# Shaping an antibody against a VOC family protein

An arginine stands out on one strand of the target, a VOC family protein from Pseudomonadota, offering a positive charge and a long side chain to lean against. The binder is an antibody Fv. All structures and binding outcomes here are computed by a model, and none is measured.

Target sequence: MRSQDGQAPRWMYYIGVEDIDAAMEKIKAGGGQVLNGPHQIPGGEYSLHARDPQGAAFGLVGPRIAQR

Starting design: VH: EVQLVQSGAEVKKPGASVKVSCKASGYTFTKSGMYWVRQAPGQGLEWIGEIFPYSGNTNFNEKFKSRATLTVDTSTSTAYLELSSLRSEDTAVYYCARNNGDNYWGQGTLVTVSS VL: DIQMTQSPSSLSASVGDRVTITCKASQNISYALAWFQQKPGKAPKGLIYSADYLESGVPSRFSGSGSGTDFTLTISSLQPEDFATYYCQQNDIYTATFGQGTKVEIK

Structure prediction before any mutation:
Amino acid sequence: MRSQDGQAPRWMYYIGVEDIDAAMEKIKAGGGQVLNGPHQIPGGEYSLHARDPQGAAFGLVGPRIAQR
Amino acid sequence: EVQLVQSGAEVKKPGASVKVSCKASGYTFTKSGMYWVRQAPGQGLEWIGEIFPYSGNTNFNEKFKSRATLTVDTSTSTAYLELSSLRSEDTAVYYCARNNGDNYWGQGTLVTVSS
Amino acid sequence: DIQMTQSPSSLSASVGDRVTITCKASQNISYALAWFQQKPGKAPKGLIYSADYLESGVPSRFSGSGSGTDFTLTISSLQPEDFATYYCQQNDIYTATFGQGTKVEIK
Repeated sequence: MRSQDGQAPRWMYYIGVEDIDAAMEKIKAGGGQVLNGPHQIPGGEYSLHARDPQGAAFGLVGPRIAQR
Repeated sequence: EVQLVQSGAEVKKPGASVKVSCKASGYTFTKSGMYWVRQAPGQGLEWIGEIFPYSGNTNFNEKFKSRATLTVDTSTSTAYLELSSLRSEDTAVYYCARNNGDNYWGQGTLVTVSS
Repeated sequence: DIQMTQSPSSLSASVGDRVTITCKASQNISYALAWFQQKPGKAPKGLIYSADYLESGVPSRFSGSGSGTDFTLTISSLQPEDFATYYCQQNDIYTATFGQGTKVEIK
């Protein structure tokens, strides 16, 4: 759990991904909601916070590969 | 073609309850959460709460927690807001909205509370 | 409870003007802020999520910025269809709160 990602710590799991933008689009296509991010964090990777279709919170962390 | 179609206008007396429906179509109902928002005449938007249809999990604005109930019927792809112990200040247009980052709102339901 | 305060409450502007609306959160919400547009008699329409991500179909003249407690919505060149009321919303994992709104009127 990262306490440095710009949010107060909460009990949630973070999953590493290879492409943060591709992962974001999969979340949205799968019916999840992106609440915060993707935004750059210390160290240069990006994080986002999301909810799955049941409302369960989770985080992703990973690099940005594709141009916006 | 996502659509959220809400039930018709209601007139209620103080102390009564109202139940507003929101029928979803054009997407898999259990794969998105649903917000409820209201707007009193001439006023701003006020978030009431949300429900996630697959799990039934809810979150509420503290202001409404004791009087609002959010439910779903997945067999009809319909969400419901019930607000009890109505007062005149509950007069508002009530909206449902899909909460997965997409921009889909119901047409609104006017609830008027008057003696 | 997180309170969201918008400034100004209303403004008058002309077509072509650059319009800036600010939103202040009562506590740090990181980037968890959305912007909505509402025209009279219509449901609100989402414009921006996560502080600076445009919703699909939103014209590029709309932009958002900020993080933490201070956020800005900018319309770079106001168009006739942009006269409306704008709301910010914090959208944390468990709660959401709207600002009081900013009415943008024709001058």

Binder residues carry HC (heavy chain) or LC (light chain), and residues without a prefix are the target's. Numbering is sequential along each chain, without an antibody numbering scheme.

At the start, that arginine, R51, forms a salt bridge with HC E50, while CDR-H2 covers Q54 and G55. The light chain follows the stretch from L35 to H39 and reaches K28 on a helix.

## 1. LC Y49P

What does proline do at LC Y49, a framework position just before CDR-L2? The change is predicted to be harmful, and the starting design stays.

The tyrosine hydrogen-bonds to K28, whereas the proline variant cannot be placed on the target with confidence. Proline has neither the reach nor the hydroxyl for that bond, and it may also distort the backbone leading into the loop.

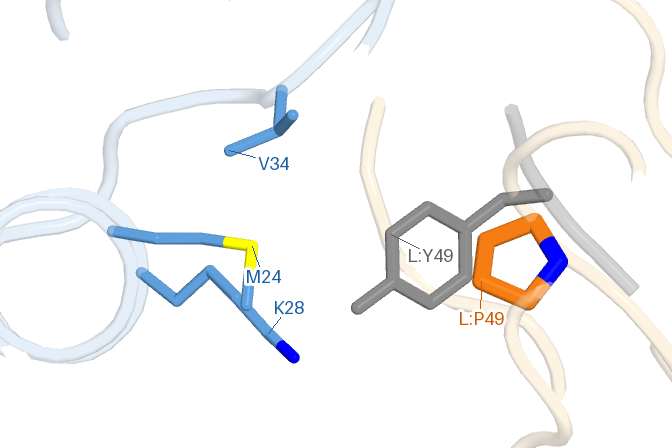
LC Y49P is laid onto the earlier pose near M24, K28 and V34, with the old side chain gray, the new one orange and the target's residues blue. Here and below, any dashes link polar atoms that lie close in one sampled model; the text goes by what most predictions agree on, which may be fewer bonds.

## 2. HC N57R, LC A32Y and LC N91R

How does the design fare with these larger side chains in CDR-H2, CDR-L1 and CDR-L3? Together they are predicted to be helpful, and all are carried forward.

LC A32 only grazed L35 and N36. Tyrosine lies against both and against H49, to which it also hydrogen-bonds. LC R91 settles onto L35, though its charge comes close to the like charge of R51. HC R57 gives up the asparagine's bond to the Q54 backbone, and LC Y31 loses its backbone bond to N36. Fuller coverage around L35 plausibly outweighs these costs, but no change is tested alone.

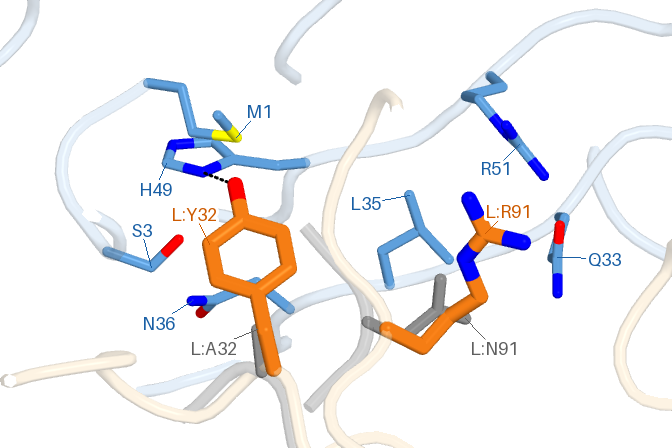
LC A32Y and LC N91R are shown with Q33, L35, N36, H49 and R51.

## 3. HC N99L and LC Y32A

What if leucine enters CDR-H3 while LC Y32 returns to alanine? This pair is predicted to be very harmful and is dropped.

The model finds no reliable placement for the variant. HC N99 had only brushed Q33 and R51, while LC Y32 engaged L35, N36 and H49. Losing the ring is the likelier cause, although the leucine may contribute.

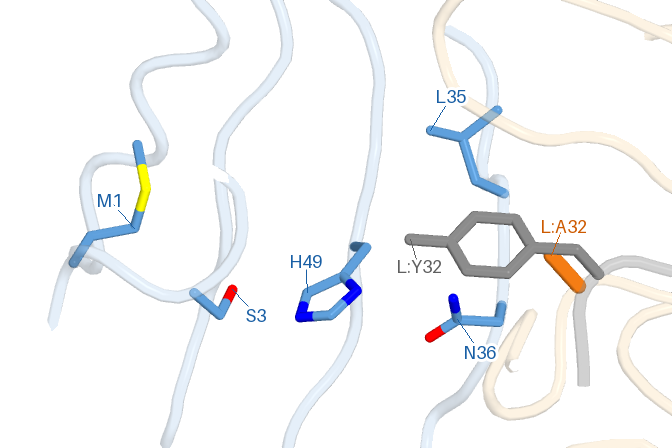
LC Y32A is shown beside L35, N36 and H49.

## 4. LC Q27K, LC S50T, LC Y53E and LC R91E

What follows from changing all three light-chain loops at once? The prediction is that the set is very harmful, so none of it is kept.

No dependable complex emerges. LC S50 had bonded to the G37 backbone, and LC R91 had rested on L35. LC Y53 had covered M24, G37 and P38 while bonding to R64 and the P38 backbone. Glutamate might seem suited to a nearby arginine, but it cannot supply that aromatic surface. LC Q27 had no steady contact to lose.

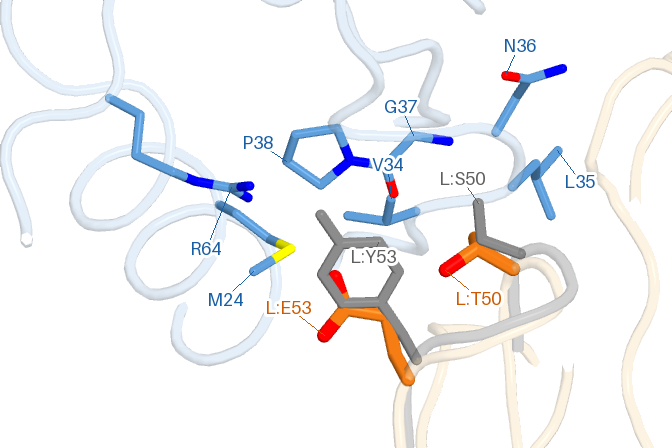
LC Y53E and LC S50T are laid onto the earlier pose near M24, N36, G37, P38 and R64.

## 5. LC Y31V, LC Y32S and LC Y94L

What happens when smaller residues replace these tyrosines in CDR-L1 and CDR-L3? The variant is predicted to be harmful and is set aside.

LC V31 keeps contact with N36 and bonds to it through its backbone, but leaves H39. LC S32 bonds to the L35 backbone in place of the ring's broad contact, and LC L94 loses the tyrosine's hold on R10. The bonds from HC S55 to the Q54 backbone and from LC D52 to H39 also disappear. The new hydrogen bonds apparently do not repay these losses.

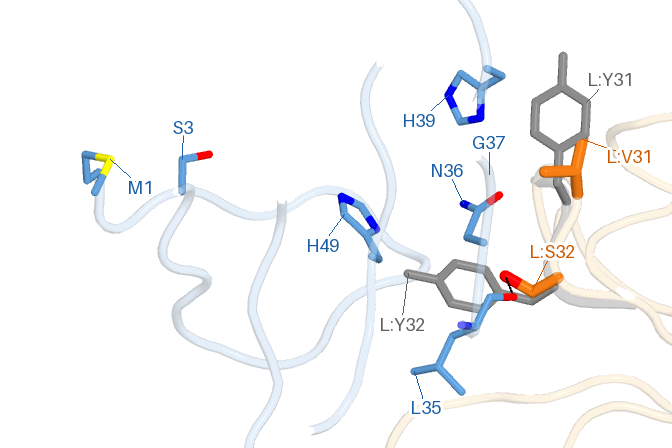
LC Y32S and LC Y31V appear with L35, N36, H39 and H49.

## 6. LC D92N

How much does neutralizing this CDR-L3 aspartate matter? On its own, the change is predicted to be very harmful, and the aspartate stays.

LC D92 makes only glancing contact with M1, L35 and R51, yet with asparagine the model cannot settle on a complex. The contacts do not explain this. One possibility is that, in this design, the negative charge eases the closeness of LC R91 and R51.

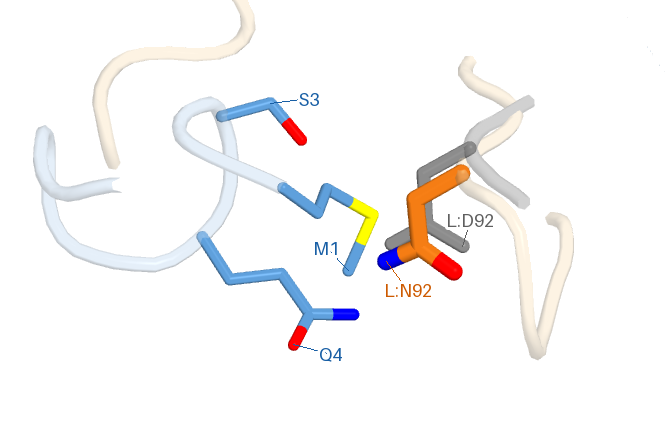
LC D92N is laid onto the earlier pose near M1, S3 and Q4.

## 7. LC I93L

What comes of moving a side-chain branch in CDR-L3? Leucine is predicted to be helpful, and this variant becomes the best design so far.

Like the isoleucine, LC L93 touches L35, R51 and A57 and bonds to R51 through its backbone, but it also reaches A50. Elsewhere, LC S50 gains a backbone bond to H39, HC R57 meets G55, LC Y49 shifts from V34 to M24, and LC Y94 loses its bond to R10. Leucine branches farther from the backbone, which probably fits this largely nonpolar patch better.

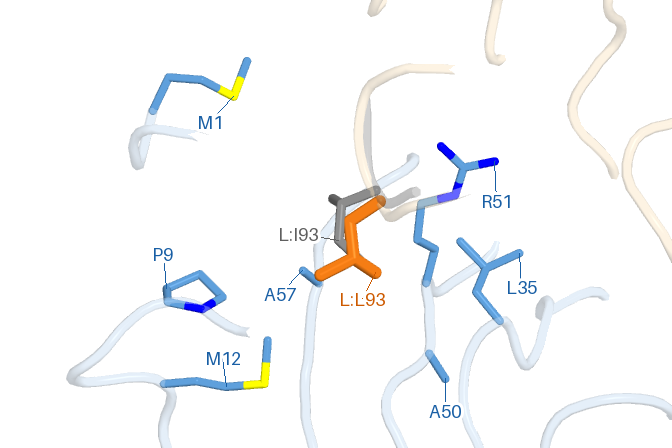
LC I93L is shown among P9, M12, L35, A50, R51 and A57.

## 8. HC E50L and LC Y94T

What is the effect of leucine at the base of CDR-H2 with threonine in CDR-L3? The combination is predicted to be very harmful and is discarded.

Its position on the target becomes uncertain. HC E50 had formed the salt bridge with R51, and LC Y94 had leaned on Q4. Leucine cannot pair with a charge, making the lost bridge the leading explanation, though the threonine's share is unknown.

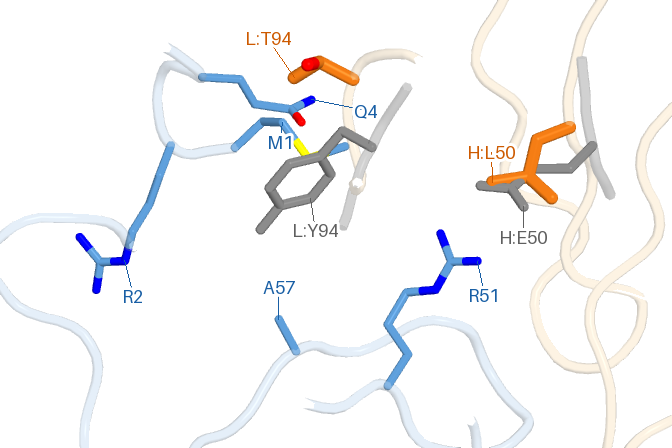
LC Y94T and HC E50L are laid onto the earlier pose near Q4, R51 and A57.

## 9. HC S32R and LC Y31G

What if CDR-H1 gains a long side chain while CDR-L1 loses one? The exchange is predicted to be helpful, and both changes join the best design so far.

HC R32 lies against G31, just past the target's helix, which the serine scarcely reached. LC G31 only skims the region where the tyrosine covered N36 and H39, and LC Y49 moves back from M24 to V34. The arginine's reach or the glycine's flexibility could account for the gain, and this variant cannot separate them.

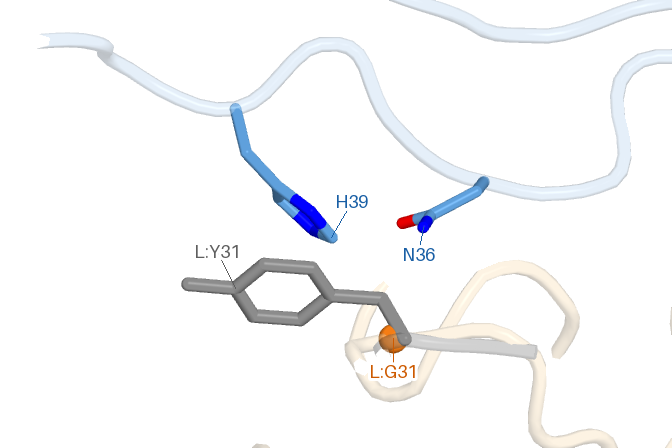
LC Y31G is shown next to N36 and H39.

## 10. HC N99F, LC G31S and LC S50L

How do bulkier residues fare in CDR-H3, CDR-L1 and CDR-L2? Very harmful is the prediction, and the best design so far stands.

The variant yields no trustworthy placement. HC N99 had rested on Q33, and LC G31 had made little contact. LC S50 had nestled against N36 and G37, bonding to the backbone from L35 to G37. Leucine lacks a hydroxyl and may be too large there, though phenylalanine could also crowd Q33.

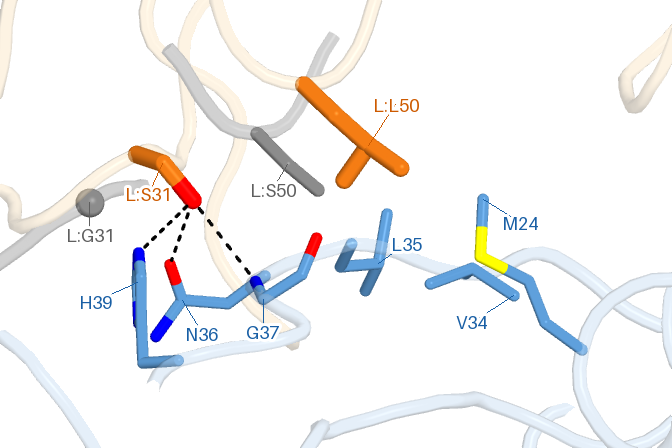
LC S50L and LC G31S are shown with L35, N36, G37 and H39.

## 11. LC Y32G and LC R91Q

What happens when both of these neighbors of L35 shrink? The changes are predicted to be very harmful and are not retained.

LC G32 makes a backbone-to-backbone bond with L35 but loses the ring's contacts, including those with H49. LC Q91 removes the like-charge pairing with R51, yet hardly reaches Q33 or L35. Bonds from LC S30 to N36, LC S50 to the N36 backbone and HC S55 to the Q54 backbone also go. Covering L35 seems to matter more than relieving the repulsion.

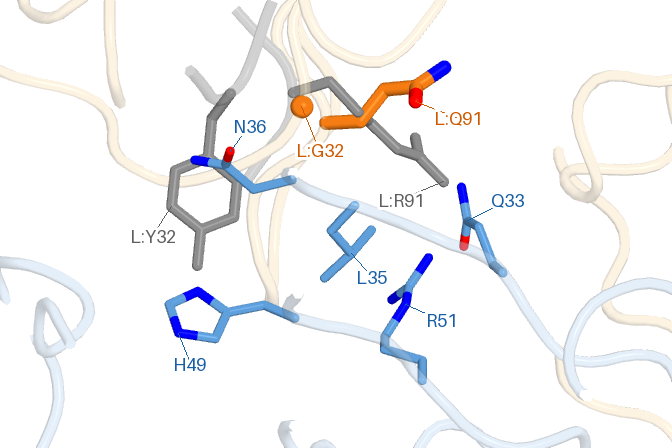
LC Y32G and LC R91Q appear with Q33, L35, N36, H49 and R51.

## 12. HC Y54R, LC Y32A, LC R91N and LC L93I

What does an arginine in CDR-H2 do alongside three light-chain reversions? Taken together, they are predicted to be harmful and are left behind.

HC R54 rests on Q54 as the tyrosine did. LC A32 keeps only N36, LC N91 just grazes L35, and LC I93 trades L35 and the side contact with R51 for M12, while keeping its backbone bond. All three reversions withdraw from L35, which probably outweighs a new backbone bond from LC G31 to N36.

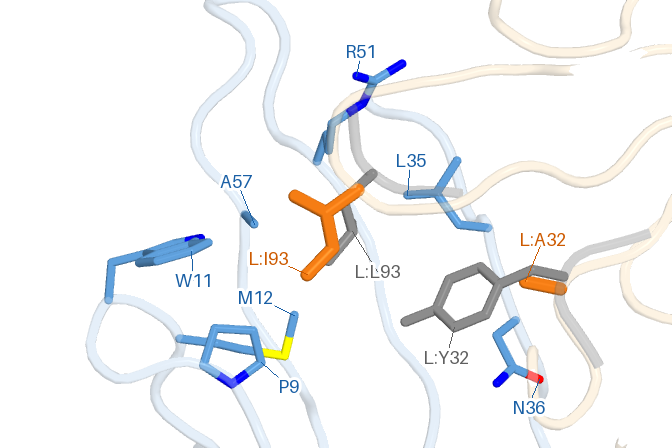
LC L93I and LC Y32A are shown with M12, L35, N36, R51 and A57.

## 13. HC Y54K, HC N99L, HC N100S and LC D92N

How do changes in CDR-H2, CDR-H3 and CDR-L3 combine? The model predicts them to be helpful, and all four are carried forward.

HC K54 keeps the contact with Q54. HC L99 eases away from Q33, while HC S100 meets it more closely than the asparagine did. HC Y35 gains a bond to Q33, and HC R32 now bonds to the backbones of K28 and A29. A positive side chain suits the exposed carbonyls at a helix end, so these bonds may underlie the gain.

LC N92 remains peripheral, and LC R91 no longer sits close to R51. That could explain why LC D92N, very harmful alone in variant 6, is tolerated here.

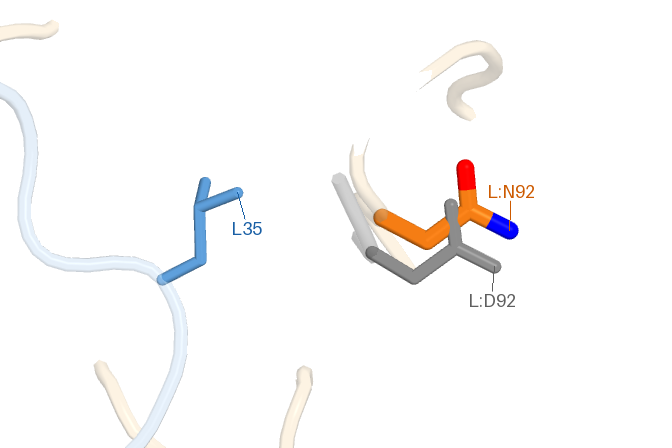
LC D92N is shown near L35.

## 14. LC Y32F and LC Y49W

What if other aromatic residues replace these tyrosines in CDR-L1 and the framework? The swap is predicted to be harmful, so both tyrosines remain.

LC F32 still covers L35, N36 and H49 but cannot hydrogen-bond to H49. LC W49 keeps V34 and loses K28. HC R32 and HC Y35 lose their bonds to the A29 backbone and Q33, although HC R57 gains one to the Q54 backbone. At least one of the hydroxyls appears to matter.

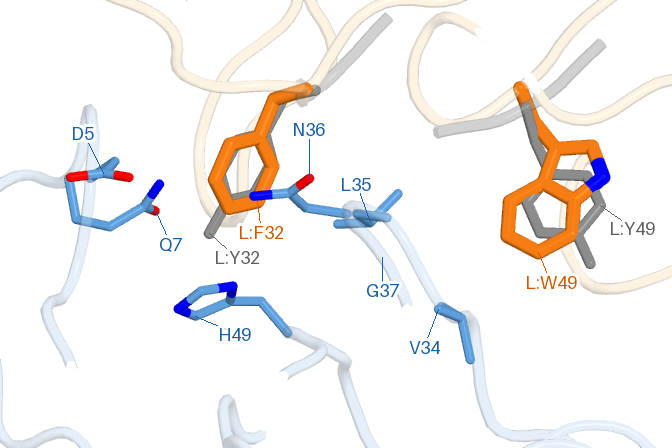
LC Y32F and LC Y49W appear with V34, L35, N36 and H49.

## 15. HC F52Y and LC Y49S

What results from adding a hydroxyl in CDR-H2 and removing a framework ring? This variant is predicted to be very harmful and is rejected.

HC Y52 stays on Q54 and G55 but leaves R51, which also loses its bond to HC Y35. LC S49 is too short to hold K28 or V34. LC Y53 picks up K28, but LC S50 loses contacts with G37 and H39. Both sides of the interface appear to loosen.

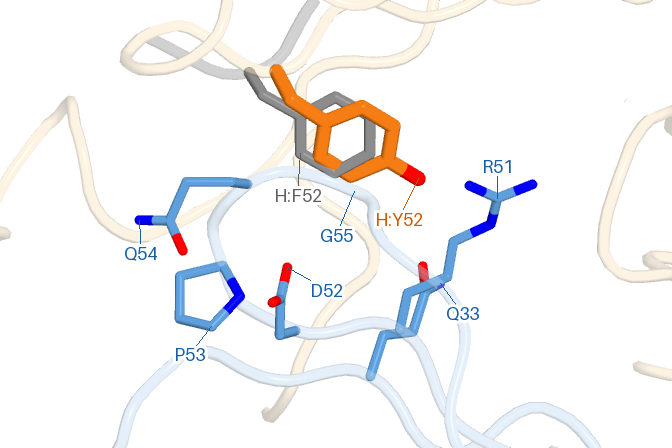
HC F52Y is shown with R51, Q54 and G55.

## 16. HC E50R, LC Y32R and LC S50I

How does the site respond to arginines in CDR-H2 and CDR-L1 and isoleucine in CDR-L2? They are predicted to be very harmful as a group, and none is adopted.

No convincing complex forms in the model. HC R50 would put a like charge where the salt bridge to R51 was. LC R32 removes the ring from L35, N36 and H49, and LC I50 removes the hydroxyl beside the G37 backbone. Any of these could be responsible.

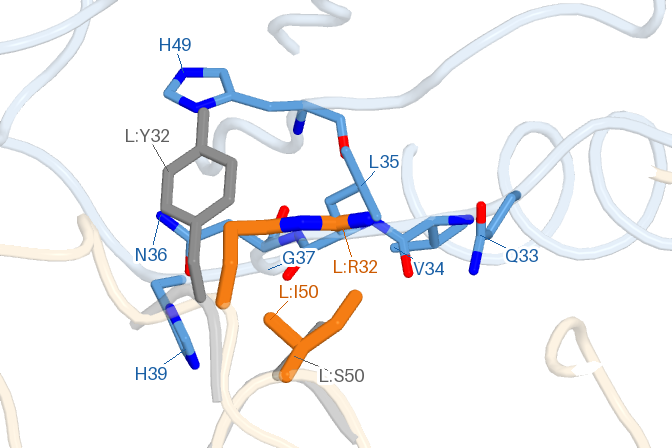
LC Y32R and LC S50I are laid onto the earlier pose near L35, N36, G37, H39 and H49.

## 17. HC R32S, HC S100N and LC G31Y

What happens when these CDR-H1, CDR-H3 and CDR-L1 positions regain their starting residues? The reversal is predicted to be very harmful and is not kept.

HC S32 loses the bonds to the K28 and A29 backbones and scarcely meets G31. HC N100 keeps Q33 and adds bonds to the G31 and G32 backbones. LC Y31 again covers N36 and H39, while LC Y49 leaves V34. Since the other two reversions add contacts, losing the arginine at the helix end is the likeliest cause.

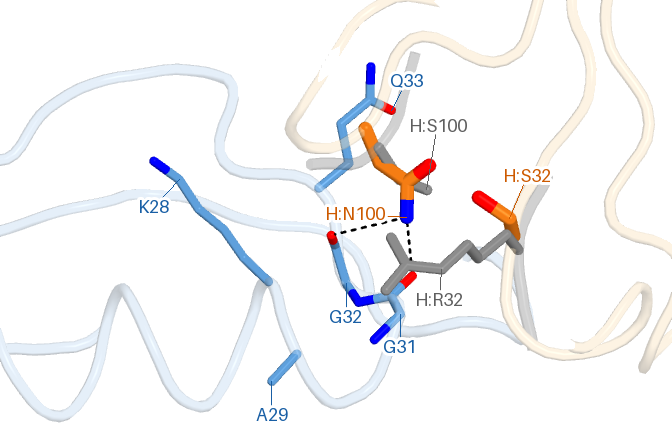
HC S100N and HC R32S are shown with K28, A29, G31, G32 and Q33.

## The resulting design

Variant 13 is the overall best, combining the changes from variants 2, 7, 9 and 13. Its interface is modelled with confidence, and it is predicted to bind far better than the starting design.

Final sequences: VH: EVQLVQSGAEVKKPGASVKVSCKASGYTFTKRGMYWVRQAPGQGLEWIGEIFPKSGRTNFNEKFKSRATLTVDTSTSTAYLELSSLRSEDTAVYYCARLSGDNYWGQGTLVTVSS VL: DIQMTQSPSSLSASVGDRVTITCKASQNISGYLAWFQQKPGKAPKGLIYSADYLESGVPSRFSGSGSGTDFTLTISSLQPEDFATYYCQQRNLYTATFGQGTKVEIK

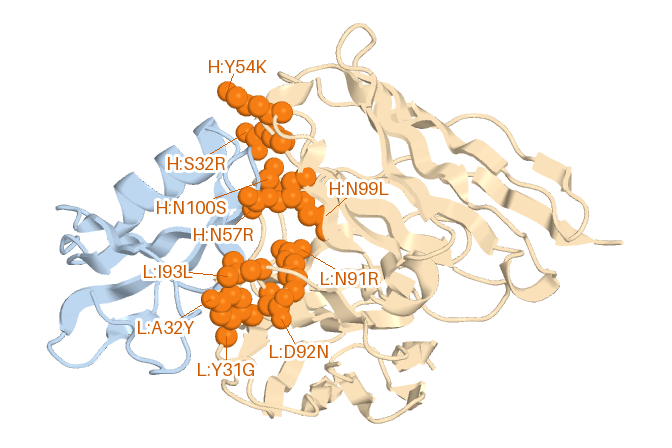
The whole final complex is shown with the target pale blue, the binder pale orange and the side chains that differ from the start as orange spheres.

## What this target wants

The predictions favor close coverage of L35 and its neighbors: tyrosine at LC 32 to reach H49, a long side chain such as LC R91, and leucine at LC 93. The preference for leucine over isoleucine is the only gain isolated by a single change.

Around R51, they favor an acidic partner at HC 50, supported by HC F52 and HC Y35. At the helix, they favor arginine at HC 32 for the K28 and A29 backbones, and tyrosine at LC 49 for K28 and V34. From N36 to P38, small, polar LC S50 and aromatic LC Y53 fit the exposed backbone. LC 31 can do without a side chain, and HC 54 accepts lysine.

The predictions argue against removing or reversing the charge at HC 50, enlarging LC S50, replacing the tyrosines at LC 32, LC 49 and LC 53, or stripping side chains away from L35. Most of this evidence comes from grouped changes, and LC D92N shows that a change's predicted effect can depend on the rest of the design.